Designing a minibinder against Helicobacter TsaE

An aspartate sits among leucines and methionines on a helical face of TsaE, a Helicobacter protein of tRNA threonylcarbamoyladenosine biosynthesis. This face and a neighbouring strand form the site for a 63-residue minibinder. All structures and outcomes here are a model's predictions, and none is measured.

Target sequence: MMNYRLIEADLYILCNDLRAMLKNGHIVLLQGEIGSGKTTLVRAFVEHTQKHKSTQVQSPTFSLALAYESAQYGAIYHYDMYRKSPQDMLELGLLDMLMQEGLHFVEWGDNNMQNLLKTSGFHVIGIHITPTQGQQDRIYEVSL

Starting binder: MIKEINFSGKDKESRKEAKEKLIKHLQKKLEELKQQKKNGEDSEEIDEKIELLIELIEIIKKQ

Predicted starting complex, target first:
């Protein structure tokens, strides 16, 4: 278990560590309340992996996923499973997507999804994001 | 580059290939759990995982 307390400008610290531990095919489950910074972390990571600053990272609100090119991983996939059950995920074809090469960031990966994915033989990393009383920094709890 | 992904727009051959890979992956995991049970790791938890994978494989085959 690793814990980080970072403002957005310092997310490169977490991103450096994530790039050292994350491999092709790994799944990162992002948990936290609405507005906790899940999408911001994905944006920071995608930008960290690119040679030049990315100007477009969006939340996948109406589709299963958004895909970004990455030299290190080939592709970085960003999923939003807000209020979706494991049954909903199966009907959407999530597991088919998770078999693809690349790195997978899944927002709203709850304990049921984590259990399903781990039982299914996927390599899952959890990141729980909590705002602080200071409002500018957030706590990132990384579980392997 | 940002690319939206949905399964209605995917190439039929690519989707069939991905589905076959997923089924093989799940079957391999299922066999690993069955071997663990045979080797004495017999518990309610491992039985639940085995049932989950059997059901999941059947659902995916029907898609």
């Amino acid at each position: 278990m690793m814990n980080y307390r970072l403002i957005e400008a310092d997310l490169y610290i977490l991103c450096n560590d994530l790039r050292a531990m994350l491999k092709n095919g790994h799944i990162v489950l992002l948990q936290g309340e609405i507005g906790s910074g899940k999408t911001t972390l994905v944006r920071a990571f995608v930008e960290h992996t690119q040679k030049h600053k990315s100007t477009q990272v969006q939340s996948p609100t109406f589709s299963l996923a958004l895909a970004y090119e990455s030299a290190q991983y080939g592709a970085i996939y960003h999923y939003d499973m807000y209020r979706k059950s494991p049954q909903d995920m199966l009907e959407l074809g999530l597991l088919d997507m998770l078999m693809q090469e690349g790195l997978h960031f899944v927002e709203w990966g709850d304990n049921n999804m984590q259990n399903l994915l781990k039982t299914s033989g996927f390599h899952v990393i959890g990141i729980h994001i909590t705002p602080t009383q200071g409002q500018q920094d957030r706590i990132y709890e990384v579980s392997l | 580059m940002i690319k939206e992904i949905n399964f209605s727009g995917k190439d039929k051959e690519s989707r069939k290939e991905a589905k076959e890979k997923l089924i093989k992956h799940l079957q391999k995991k299922l066999e690993e759990l069955k071997q663990q049970k045979k080797n004495g790791e017999d518990s309610e938890e491992i039985d639940e995982k085995i049932e989950l994978l059997i059901e999941l494989i059947e659902i995916i085959k029907k898609q």

The binder's short strand pairs with the target backbone at Leu64, Ala65 and Ala67. Its two helices cover target Leu90, Leu95, Met99, Thr119 and Ser120, while binder Phe7 and Leu22 meet that aspartate, Asp96. Each candidate is compared with the working design, the best so far. Replacements are always in the binder, and the residues they touch belong to the target.

The first candidate changes leucine 26 to valine, lysine 49 to glycine and leucine 53 to phenylalanine, helical positions that together cover Thr119 and Ser120. Predicted binding is greatly reduced, and the model cannot place the binder reliably. Glycine may weaken the second helix, and phenylalanine may crowd the interface.

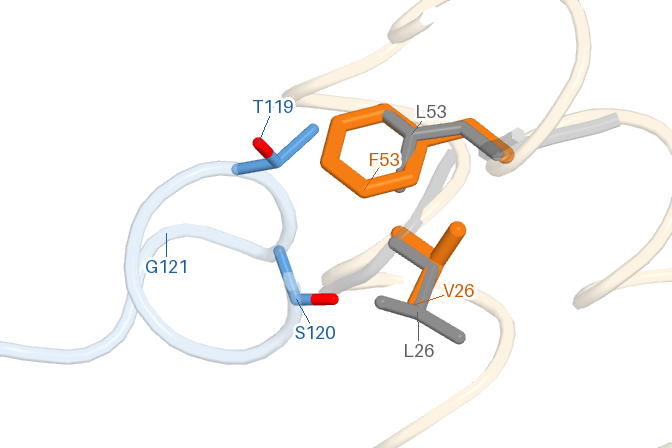
Leucine 53 to phenylalanine and leucine 26 to valine near Thr119 and Ser120, with old side chains gray, new ones orange and target residues blue. Dashes in these pictures mark polar contacts in a single prediction; some don't hold up in repeat predictions, and the text doesn't count them.

Isoleucine 60 to methionine alters a second-helix residue that grazes Leu95. This candidate is inferior by the score. Methionine brushes Leu90 instead, while binder Ile5 and Lys29 lose packing, suggesting that the longer chain disturbs the fit elsewhere.

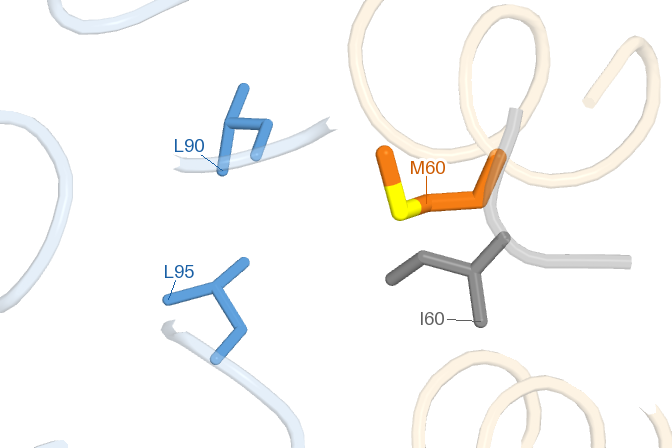
Isoleucine 60 to methionine, with target Leu90 and Leu95.

Glutamine 63 to arginine changes the binder's C-terminal residue, which hydrogen-bonds to the Leu90 backbone. The predicted effect is positive, and this becomes the working design. Arginine keeps that bond and adds a salt bridge to Asp96, so its reach and positive charge probably explain the gain.

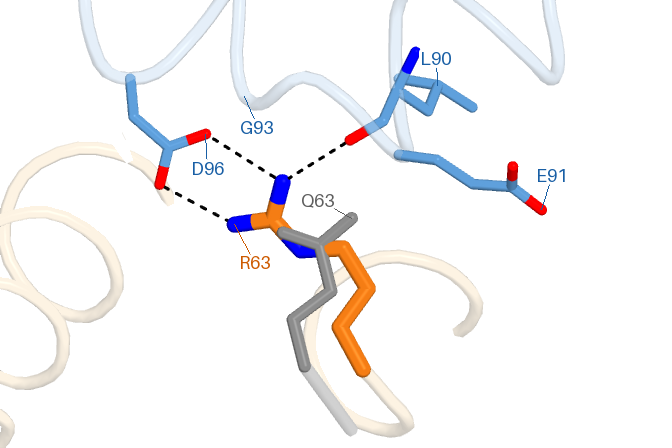
Glutamine 63 to arginine, with target Leu90 and Asp96.

Phenylalanine 7 to tyrosine adds a hydroxyl to a loop residue resting on Gly93 and Met97. Predicted binding is essentially unchanged, and phenylalanine stays. Tyrosine hydrogen-bonds to Asp96 and reaches Leu92 but leaves Met97, perhaps an even trade.

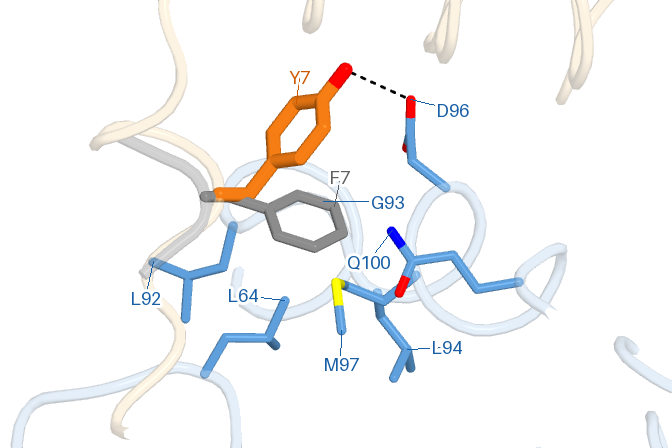
Phenylalanine 7 to tyrosine, with target Gly93, Asp96 and Met97.

The next candidate combines lysine 3 to valine, leucine 22 to valine, isoleucine 59 to histidine and isoleucine 60 to leucine. Binder Lys3 pairs with Ala67, Leu22 lies against Leu95, Asp96 and Met99, Ile59 meets Leu90, and Ile60 grazes Leu95. It is far less likely to bind, by the model. These contacts mostly persist and salt bridges appear elsewhere, but binder Ile5, His25 and Leu53 lose packing. Valine may fill position 22 too sparsely.

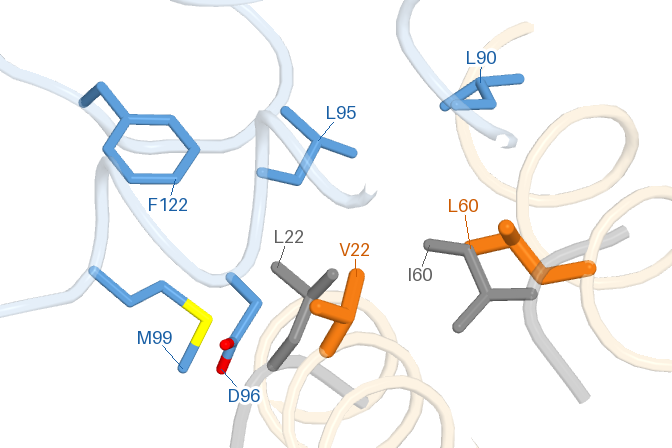
Leucine 22 to valine and isoleucine 60 to leucine, with target Leu90, Leu95 and Met99.

Methionine 1 to asparagine, isoleucine 5 to leucine, phenylalanine 7 to tyrosine and alanine 18 to leucine come together. Binder Met1 skims the target around Glu69, Ile5 rests on Ala67, Tyr77 and Met97, Phe7 meets Gly93 and Met97, and Ala18 scarcely reaches Asp96. Predicted binding is improved, and all four are carried forward. Leu5 adds a backbone bond to target Leu64, Tyr7 hydrogen-bonds to Asp96, and Leu18 spans Asp96, Met99 and Gln100. Better strand pairing and fuller packing plausibly help, though no single replacement can be credited.

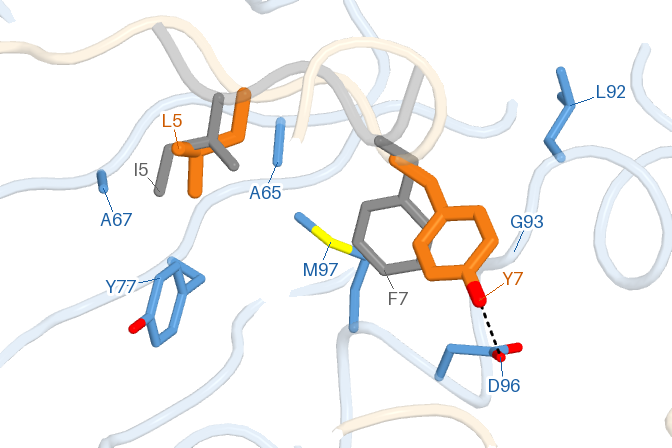
Isoleucine 5 to leucine and phenylalanine 7 to tyrosine, with target Ala65, Tyr77 and Asp96.

Asparagine 1 to glutamate, leucine 18 to phenylalanine and lysine 29 to arginine alter, respectively, a faint contact around Glu69, packing around Met99, and packing from Thr119 to Gly121. The predicted effect is negative. Phe18 keeps the same partners and Arg29 bonds to the Thr119 backbone, but Glu1 sits close to target Glu69, where like charges may repel.

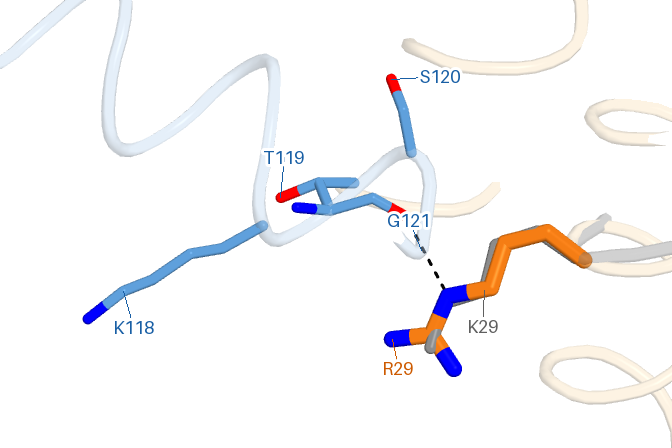
Lysine 29 to arginine, with target Thr119, Ser120 and Gly121.

Another candidate changes lysine 3 to phenylalanine opposite Ala67, leucine 22 to methionine over Leu95, Asp96 and Met99, and lysine 49 to leucine against Thr119. By the score it is far inferior. Methionine additionally reaches Phe122, but the binder shifts and loses backbone bonds to Ala67 and Leu64. Weaker strand pairing is a likely cost.

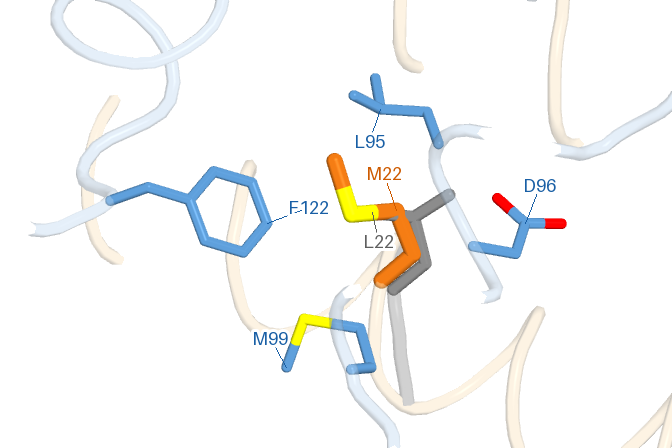
Leucine 22 to methionine, with target Leu95, Met99 and Phe122.

Asparagine 1 to methionine, near Glu69, accompanies leucine 18 to isoleucine and leucine 22 to methionine, where both leucines cover Asp96 and Met99. Predicted binding is sharply reduced. Met1 settles against target Glu69, but Ile18 retains only Asp96, which Met22 no longer touches. Leucine's shape may suit this helix face better than other similarly sized chains.

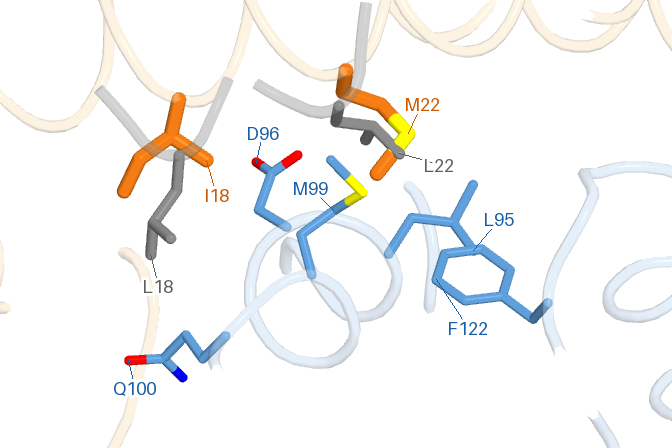
Leucine 22 to methionine and leucine 18 to isoleucine, with target Asp96, Met99 and Gln100.

Next come glutamate 4 to alanine, lysine 21 to arginine, histidine 25 to proline and lysine 29 to arginine. The first three original residues hydrogen-bond to Ser63, Met99 and Ser120, respectively, and the fourth lies along Thr119 to Gly121. The predicted effect is strongly negative, with no dependable placement of the binder. Proline lacks a backbone hydrogen-bond donor and may break the first helix.

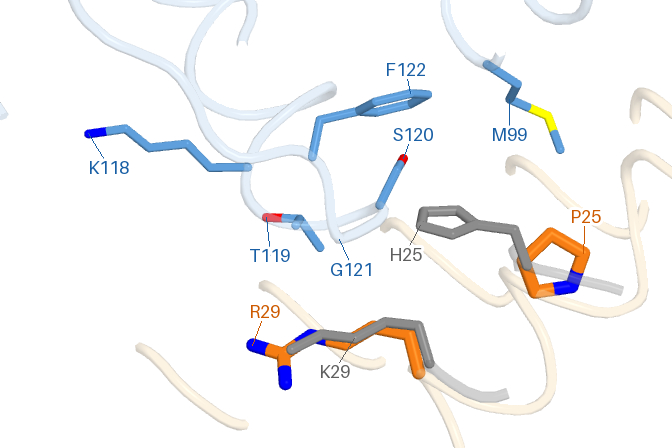
Lysine 29 to arginine and histidine 25 to proline, with target Met99, Ser120 and Gly121.

Leucine 53 to tryptophan enlarges a second-helix residue lying against Thr119 and Ser120. The model finds this candidate much less likely to bind and settles on no convincing complex. There is probably too little room for the large ring.

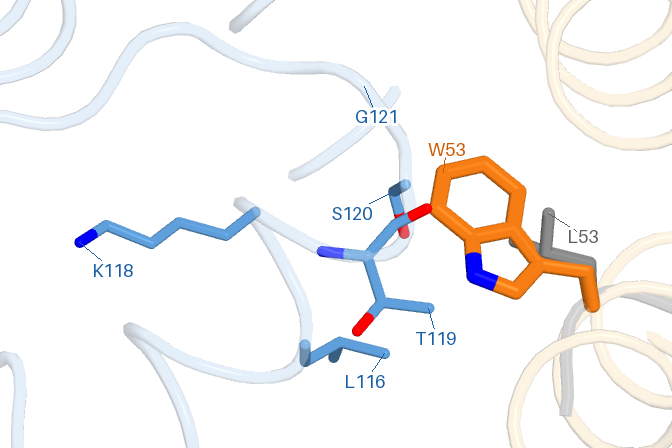
Leucine 53 to tryptophan, with target Leu116, Thr119 and Ser120.

Isoleucine 2 to leucine and glutamate 4 to alanine, both against Leu66, join leucine 18 to arginine around Met99 and leucine 52 to phenylalanine on Leu116 and Thr119. Predicted binding is reduced. Binder Phe52 keeps its partners, but Leu2 and Ala4 largely disengage, Arg18 leaves Met99, and Tyr7 loses Asp96. Both the strand and the central patch appear to loosen.

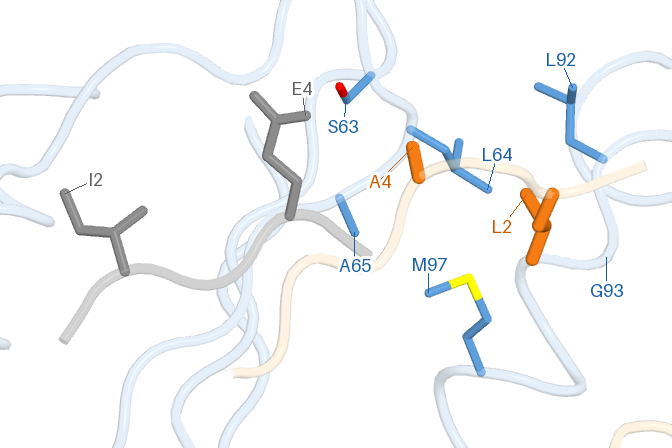
Isoleucine 2 to leucine and glutamate 4 to alanine, with target Ser63, Leu64 and Ala65.

Asparagine 1 to methionine near Glu69 and lysine 3 to leucine opposite Ala67 are combined with leucine 22 to tyrosine and histidine 25 to phenylalanine, both on Met99. The result is far inferior by the score, and the binder's position becomes uncertain. Tyrosine may be too bulky, and phenylalanine cannot make histidine's hydrogen bond to the Ser120 backbone.

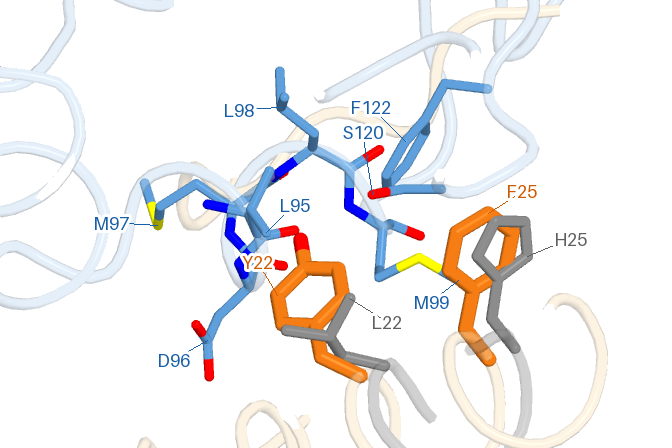
Leucine 22 to tyrosine and histidine 25 to phenylalanine, with target Leu95, Met99 and Ser120.

A further candidate changes asparagine 6 to serine, lysine 10 to methionine and leucine 33 to phenylalanine. In the binder's loop, Asn6 brushes Leu64 and Lys10 hydrogen-bonds to Gln100, while first-helix Leu33 has no lasting target contact. It is superior by the score and becomes the working design. Ser6 and Met10 touch the target only lightly, Phe33 reaches Thr119, and binder Ile59 gains contact with Leu90. The added packing may outweigh the lost bonds to Gln100 and the Leu64 backbone.

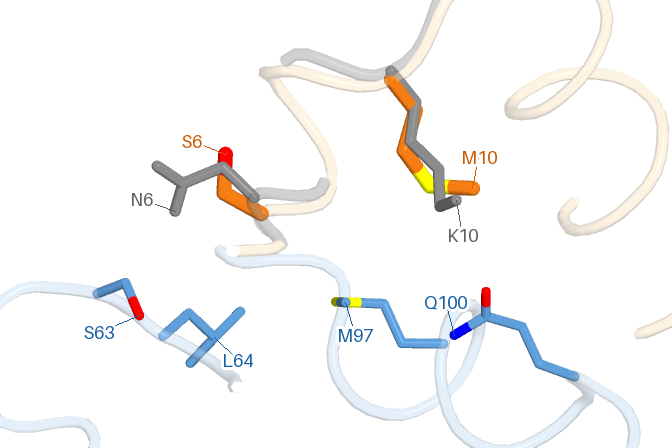
Asparagine 6 to serine and lysine 10 to methionine, with target Leu64, Met97 and Gln100.

Asparagine 1 to lysine, glutamate 4 to valine and leucine 22 to histidine alter residues near Glu69, on Leu66 and over Leu95, Asp96 and Met99, respectively. Predicted binding is greatly reduced. Histidine keeps leucine's partners and even hydrogen-bonds to Asp96, and valine adds Leu64, so the contacts do not explain the drop. Burying a polar ring may be costly.

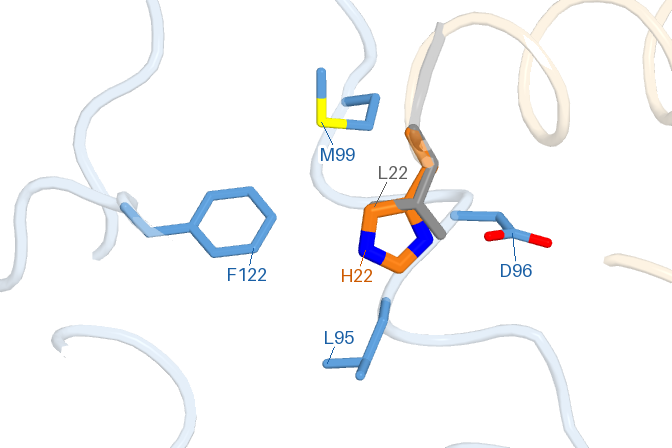
Leucine 22 to histidine, with target Leu95, Asp96 and Met99.

Isoleucine 2 to valine shortens a side chain resting on Gln56, Leu66 and Tyr68. The predicted effect is about neutral, and isoleucine stays. Valine gives up Gln56 but keeps the two hydrophobic partners, which may matter more.

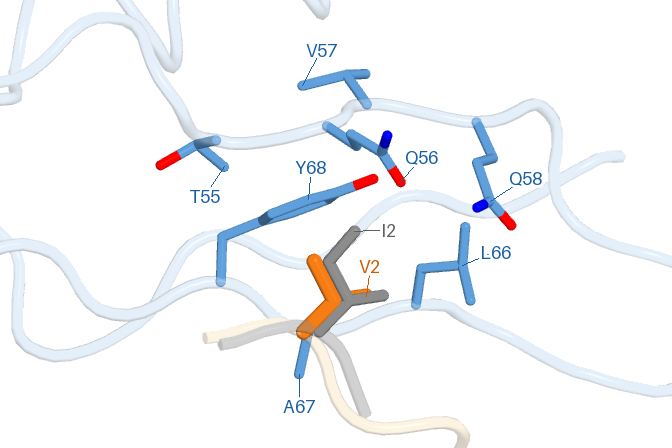
Isoleucine 2 to valine, with target Gln56, Leu66 and Tyr68.

Aspartate 47 to asparagine removes a second-helix charge that has no regular target partner. Predicted binding is about the same, and the replacement is not kept. Asparagine also stays clear of the target, which probably explains the tie.

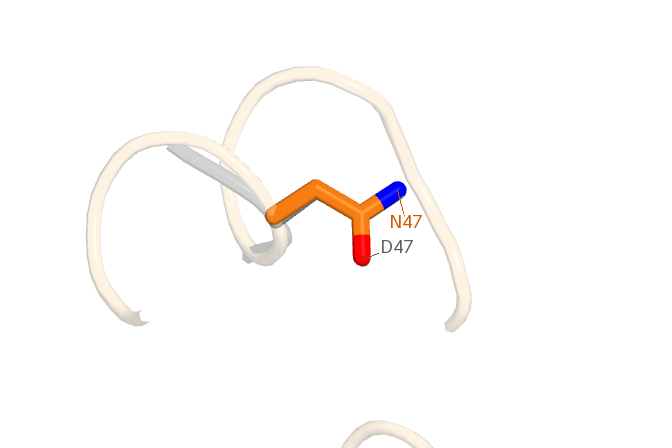
Aspartate 47 to asparagine, with no target residue near enough to draw.

The best design overall is far superior to the start by the score and has a confidently predicted interface. It carries Asn1, Leu5, Ser6, Tyr7, Met10, Leu18, Phe33 and Arg63.

Final binder: NIKELSYSGMDKESRKELKEKLIKHLQKKLEEFKQQKKNGEDSEEIDEKIELLIELIEIIKKR

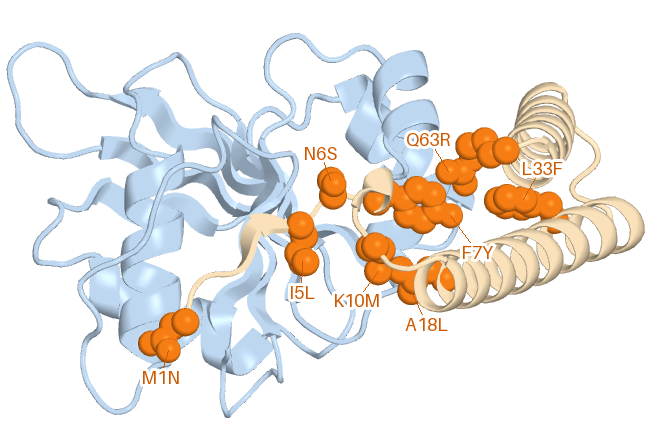
The final complex, with the target pale blue, the binder pale orange and side chains that differ from the start as orange spheres.

The predictions favor a binder strand paired with target Ala65 and Ala67, supported by aliphatic side chains at binder positions 2 and 5. Around target Asp96 they favor arginine at 63 for a salt bridge, an aromatic ring at 7, and leucines at 18 and 22 that also cover target Met99. Binder Lys21 and His25 supply hydrogen bonds to the target backbone, Phe33 and Leu52 cover target Thr119, and Leu56 and Ile59 cover target Leu90. The predictions disfavor a large ring at 53 and methionine at 60. Less certainly, since these are only tested alongside other replacements, they disfavor replacing Leu22, putting proline or glycine in the helices, and placing an acidic residue beside target Glu69.